Biochemist: Which surface of the target, a bacterial 4-vinyl reductase 4VR domain-containing protein, does this 83-residue minibinder cover?

The target sequence is: MFRHFSAGYVEEVLGRGAAVVFQNGGRELGKEAGQMLYKPSTDEYLKEVVQFVRDSRIGILIPRQLDDKLLVVDLDECITCAGMASISKRICHFEVGFVAGITEVLIKKKPKAYETKCGANGEGTCQVTVELG

The starting binder is: HSAEFKKLSPSDQRIVENAKRGLEREFEELKIMQFEYLLRKEKSLSDLIEAFLINLPFINRYQKKARKSLEKNLTAKLIARNQ

Predicted structure:
């Protein structure tokens, strides 16, 4: 239900800067969760993260691609846009931040992350892409 | 409050504080909406209670982080405007 923020008071005050506020909040949470869930094995770490995201009702996190250059994850039923009709806009700022924070724990540096699909943009799911280096 | 916030005029400090109160009101509405969403989604009372008890603390921590991010970003914007 984080879709409320896309047209809420913070956007009225900050304009386009509202996305940064919510992405930064998400990243801090992702770092905290990742530090708590950390396992030395990348596969085990991601399994812990998938379980946490589902248990916390953030969504259903599905790793689609992990290689030397990219981590690509879908977030089905995501807290921001699940069941939402398209408003022709990508709005999952929390999720972008959160996945970036999770990844920062894994690679030990701040990654570049962005939303490559959004259910609010009619794209069927929320997808976050993270550049690993 | 950050050192940068303390450098703002009282007028600009009020702008930041008003924005933070607005954010707090939006989060309170979000918590109600999230509870209503969970009511529709899950069918056992025990599952609903468990989901809310896990989800609400997560939302509260996100609220804290977003509030800090808002203060930092709006303060920086106001400082830059005054230069």

Structural biologist: The binder's second and third helices cover a largely hydrophobic helical surface, including the target's Val21, Phe22, Leu29 and Phe94, and reach loops around its His4, Arg57 and Ile79. Every structure and outcome here comes from computation, with nothing measured at the bench.

Biochemist: What does the first step, p.Phe58Ile in helix 3, do?

Structural biologist: It is predicted to impair binding severely. The binder's Phe58 nestles among the target's Leu29, Phe52, Ile58, Phe94 and Phe98. Isoleucine probably cannot fill that space, although the variant has no reliable pose to confirm this.

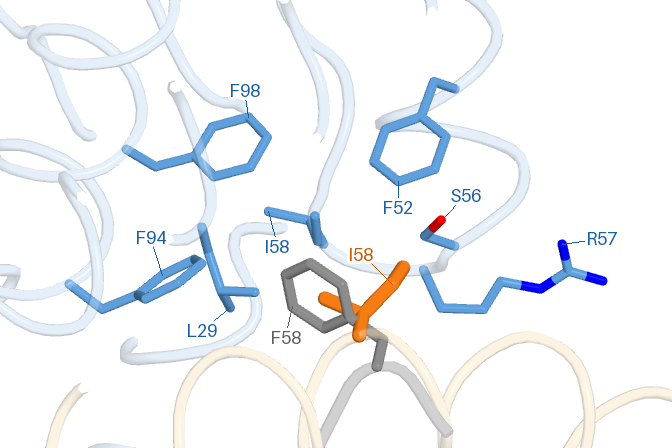
The p.Phe58Ile variant is overlaid on the earlier pose, with the old side chain gray, the new one orange, and target residues including Leu29, Phe52 and Phe94 blue. These views use one predicted model apiece and draw its polar contacts as dashes; the discussion ignores those that don't recur across predictions.

Biochemist: What about p.Glu26Met with p.Ala51Leu?

Structural biologist: Predicted affinity is far lower. Glu26, in helix 2, lies against the target's His4, Phe5 and Gly8 and hydrogen-bonds to its Tyr9 backbone. Ala51, in helix 3, touches target Arg57. Lost polarity or added bulk could be responsible, but the variant cannot be placed with confidence.

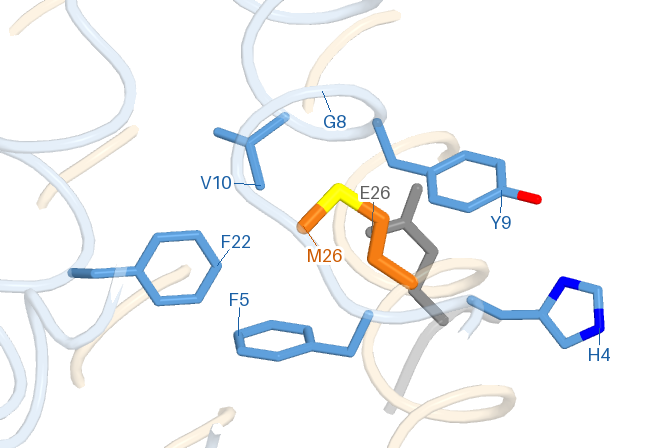
The p.Glu26Met site is shown with target His4, Phe5, Gly8 and Tyr9.

Biochemist: And p.Phe27Leu?

Structural biologist: This is expected to be a much weaker binder. Phe27, in helix 2, rests against target Phe5. The leucine variant's pose is uncertain, so I can only infer that the ring's size or flat face matters.

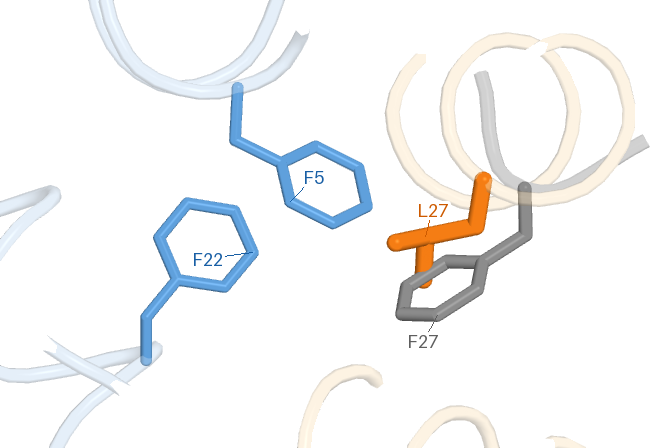
An overlay on the earlier pose shows p.Phe27Leu near target Phe5 and Phe22.

Biochemist: How does p.Gly22Glu fare?

Structural biologist: It is computed to be favorable and becomes the current lead. Glycine only grazes target Tyr9, whereas glutamate lies against it and may also steady helix 2. Elsewhere, binder Tyr37 gains contact with target Glu77, though some contacts go, including the salt bridge from binder Arg61 to target Glu32.

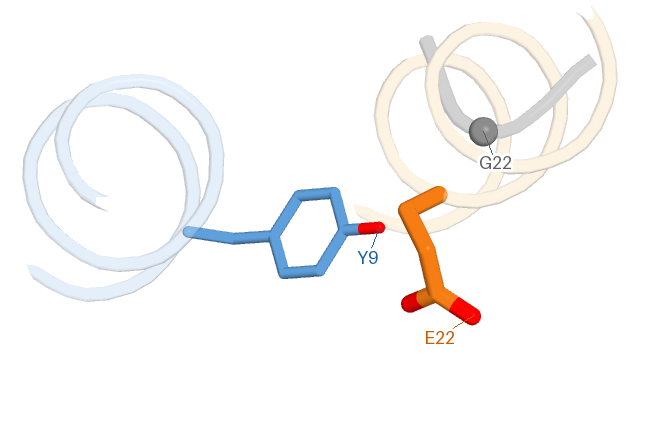
The p.Gly22Glu site appears beside target Tyr9.

Biochemist: What happens with p.Met33Trp and p.Leu38Asp on that lead?

Structural biologist: The predicted effect is strongly negative. In helix 2, Met33 touches the target's Met1 and Phe2, and Leu38 touches its Arg57. Tryptophan may be too bulky, or aspartate too short and polar, but no dependable pose emerges and neither mutation is isolated.

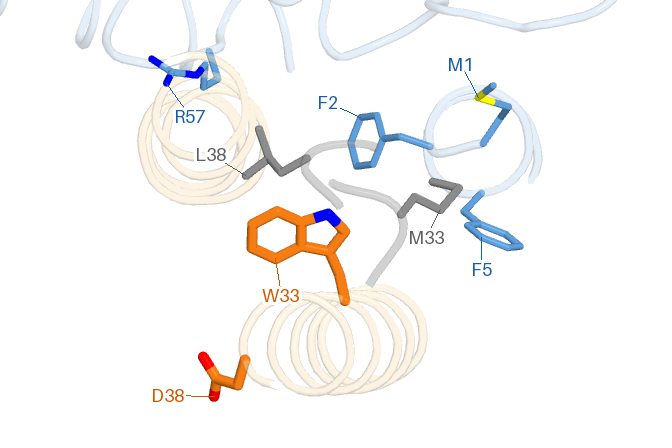
Both p.Met33Trp and p.Leu38Asp are laid onto the earlier pose near target Met1, Phe2 and Arg57.

Biochemist: And p.Leu70Tyr?

Structural biologist: Predicted affinity falls far below the current lead's. Leu70, in helix 3, sits on the target's Leu14 and Val21. That aliphatic patch may not accommodate a large ring with a polar tip, though the variant's placement is unresolved.

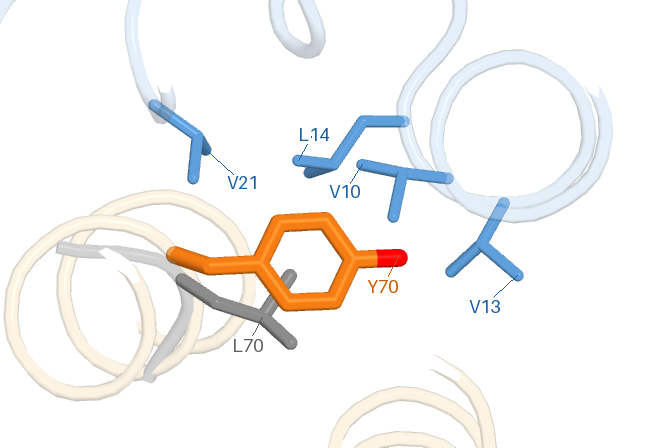
The earlier pose frames p.Leu70Tyr with target Val10, Val13, Leu14 and Val21.

Biochemist: What does p.Gln34Arg do?

Structural biologist: It is predicted to improve binding and is carried forward. Glutamine at this helix 2 position simply touches target Ile79. Arginine keeps that contact and hydrogen-bonds to the backbone of the target's Arg57, Glu77 and Cys78. Its long reach and guanidinium group plausibly suit the carbonyls of these loops.

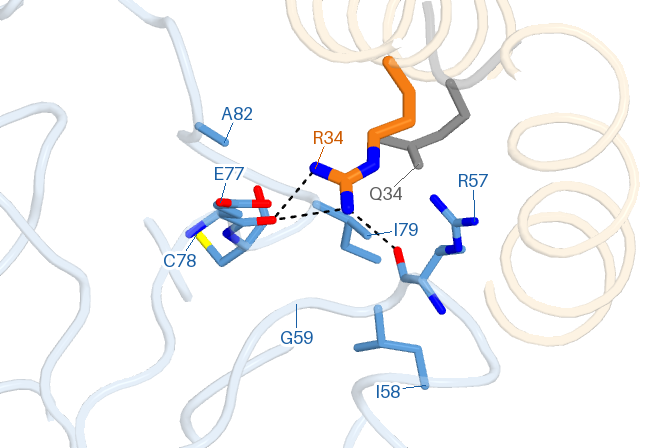
The p.Gln34Arg site is shown among target Arg57, Glu77, Cys78 and Ile79.

Biochemist: How about p.Ile54Leu?

Structural biologist: Predicted affinity is essentially unchanged, so the current lead keeps isoleucine. In helix 3, Ile54 touches the target's Ser56 and Arg57, while leucine retains only Arg57. Either aliphatic shape seems acceptable.

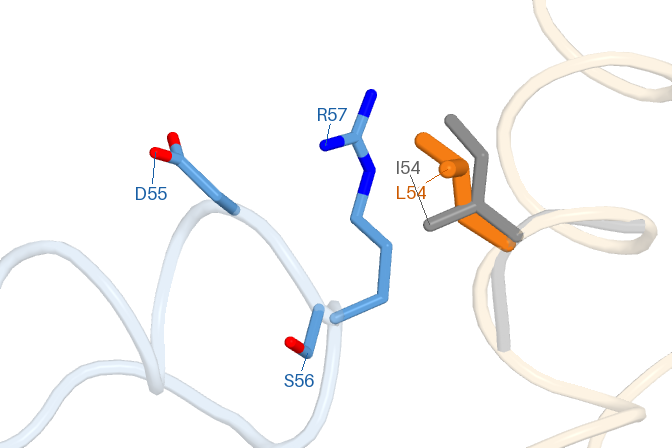
Target Asp55, Ser56 and Arg57 are drawn beside p.Ile54Leu.

Biochemist: And p.Ser69Asn, further along that helix?

Structural biologist: The predicted effect is neutral, and serine stays. It hydrogen-bonds to the target's Asn24 and Val21 backbone. Asparagine still touches Val21 but bonds to target Glu28 instead, apparently an even trade.

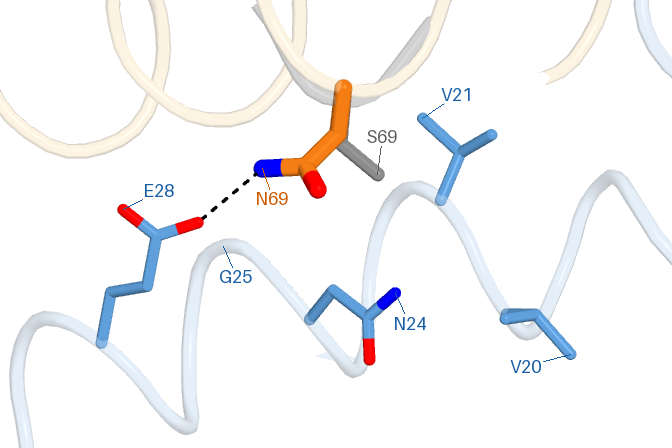
The p.Ser69Asn site appears with target Val21, Asn24 and Glu28.

Biochemist: What comes of pairing p.Leu38Phe with p.Lys65Leu?

Structural biologist: This variant is expected to be a stronger binder and becomes the current lead. Leu38 has no consistent partner by now, whereas phenylalanine leans on target Arg57. In helix 3, Leu65 gives up lysine's salt bridges to the target's Glu28 and Glu32 but still covers its Gly25, Glu28 and Leu29. Nonpolar packing may compensate, though neither mutation can take the credit alone.

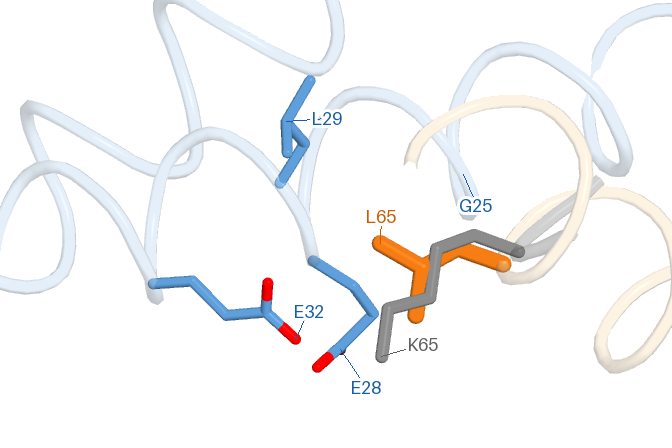
The p.Lys65Leu site faces target Gly25, Glu28, Leu29 and Glu32.

Biochemist: And p.Glu22Tyr with p.Phe38Glu?

Structural biologist: The pair is computed to be unfavorable and is not kept. Binder Tyr22 still touches target Tyr9, and Glu38 replaces ring packing against target Arg57 with a salt bridge. These contacts do not explain the decline.

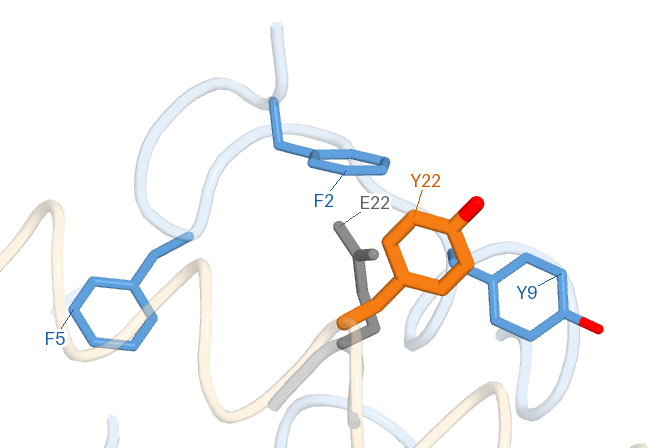
Target Phe2, Phe5 and Tyr9 are shown around p.Glu22Tyr.

Biochemist: What about p.Asn55Val with p.Lys77Leu, both in helix 3?

Structural biologist: Predicted affinity is lower. Asn55 hydrogen-bonds to the backbone of the target's Ser56 and Arg57, whereas valine only touches its Arg57 and Ile79. Binder Lys77 bonds to the target's Leu14 backbone, while leucine hardly reaches that region. Losing backbone hydrogen bonds is a likely cost, but each mutation's share is unknown.

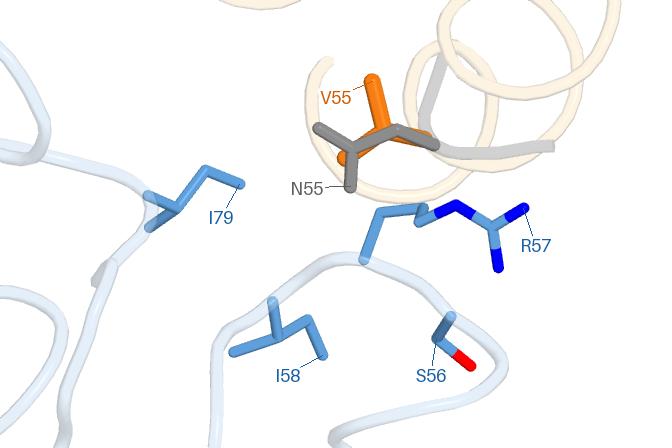
The p.Asn55Val site is drawn with target Ser56, Arg57 and Ile79.

Biochemist: How do p.Arg25Lys and p.Leu70Met fare together?

Structural biologist: They are predicted to impair binding greatly. Arg25, in helix 2, has no persistent target contact, while Leu70 touches target Val21. The variant gives no trustworthy pose. Given the tyrosine result, I suspect position 70, but this step does not isolate it.

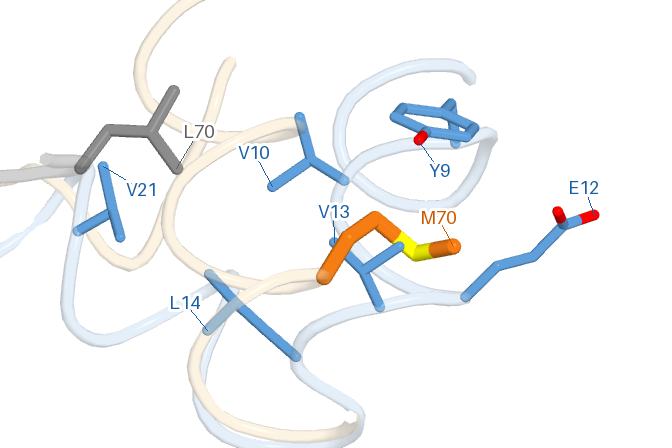
Laid onto the earlier pose, p.Leu70Met appears near target Val13, Leu14 and Val21.

Biochemist: What does p.Tyr62Trp do?

Structural biologist: It is computed to be highly unfavorable. Tyr62, in helix 3, rests on the target's Gly25 and Phe94. Tryptophan keeps both, adds target Phe5 and Phe22, and hydrogen-bonds to the Phe22 backbone, while binder Ile54 loses target Arg57. The contacts do not account for so large a drop, though the bigger ring might shift the helix.

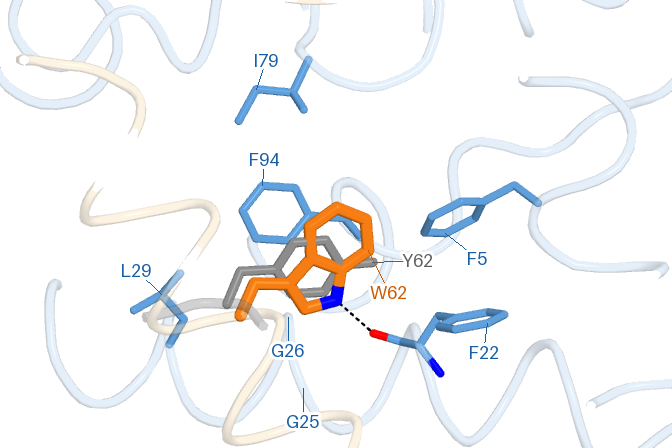
The p.Tyr62Trp site is shown among target Phe5, Phe22, Gly25 and Phe94.

Biochemist: And p.Arg25Val with p.Glu26Gln?

Structural biologist: The predicted effect is positive, making this the current lead. Binder Val25, like arginine before it, has no lasting target contact, and position 26 moves from target Phe5 to His4. Binder Lys41 gains a salt bridge to target Glu77 and binder Tyr37 reaches target Gly83, while Phe38 leaves target Arg57. Removing the charges may help helix 2 settle, but the cause is unclear.

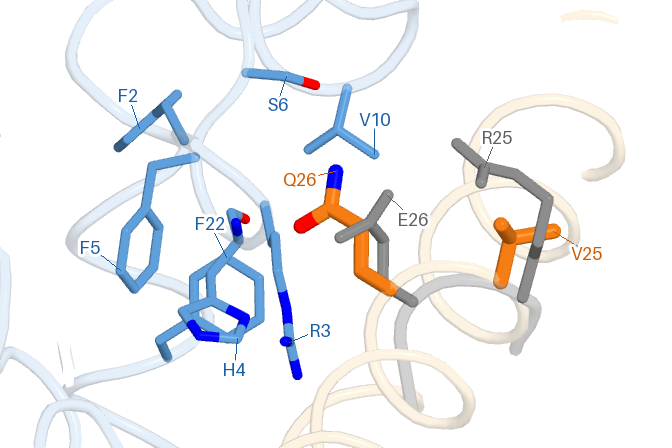
Both p.Glu26Gln and p.Arg25Val appear with target Arg3, His4 and Phe5.

Biochemist: What about p.Asn55Glu with p.Tyr62Trp?

Structural biologist: That is expected to be a far weaker binder. Glu55 touches the target's Arg57 and Ile79 but lacks asparagine's backbone hydrogen bonds. Trp62 keeps tyrosine's partners and again bonds to the target's Phe22 backbone, while binder Arg34 loses its bonds to target Glu77 and Cys78. Tryptophan alone is already very unfavorable in the predictions, so glutamate's contribution is uncertain.

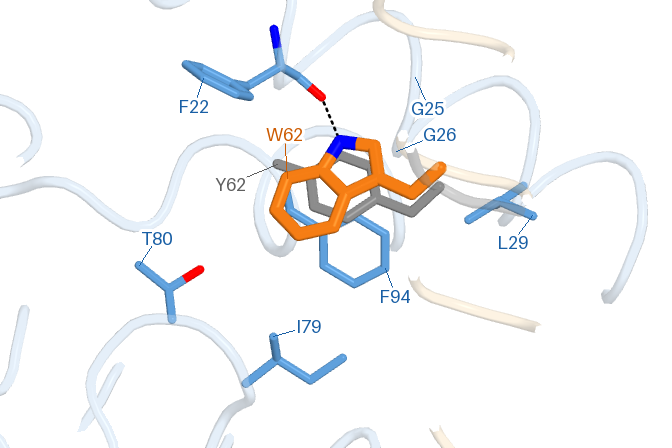
Target Phe22, Gly25 and Phe94 are drawn around p.Tyr62Trp.

Biochemist: Which design ranks highest overall?

Structural biologist: The one carrying p.Gly22Glu, p.Arg25Val, p.Glu26Gln, p.Gln34Arg, p.Leu38Phe and p.Lys65Leu. Its interface is confidently modelled, and its predicted affinity is far higher than the starting binder's.

Its sequence is: HSAEFKKLSPSDQRIVENAKRELEVQFEELKIMRFEYFLRKEKSLSDLIEAFLINLPFINRYQKLARKSLEKNLTAKLIARNQ

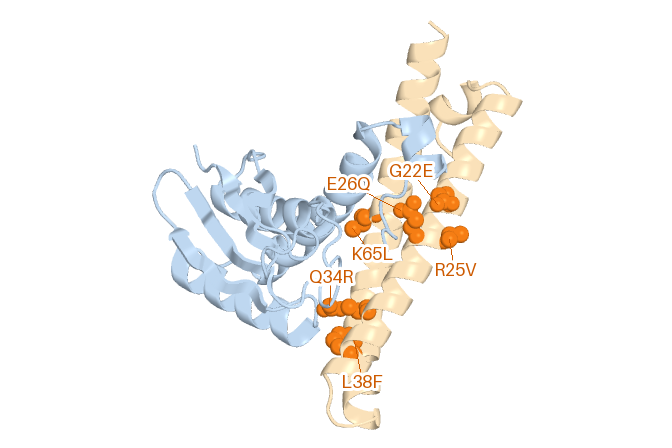
The whole final complex shows the target in pale blue and the binder in pale orange, with side chains that differ from the start as orange spheres.

Biochemist: So what does this target want from a binder?

Structural biologist: The predictions favor closely fitted hydrophobic side chains on the target's helices: phenylalanine at binder positions 27 and 58, tyrosine at 62 and leucine at 70. They also favor hydrogen-bond donors facing the target's backbone, most clearly the binder's Arg34 and possibly its Asn55 and Lys77. Beside target Tyr9, glutamate at 22 is preferred to glycine. The binder's Phe38 with Leu65, and Val25 with Gln26, are supported only as pairs, while positions 54 and 69 tolerate conservative changes.

They argue against replacing the rings at 27 or 58 with smaller aliphatic groups, and against enlarging 62 or 70. As tryptophan at 62 shows, extra contacts do not by themselves mean higher predicted affinity.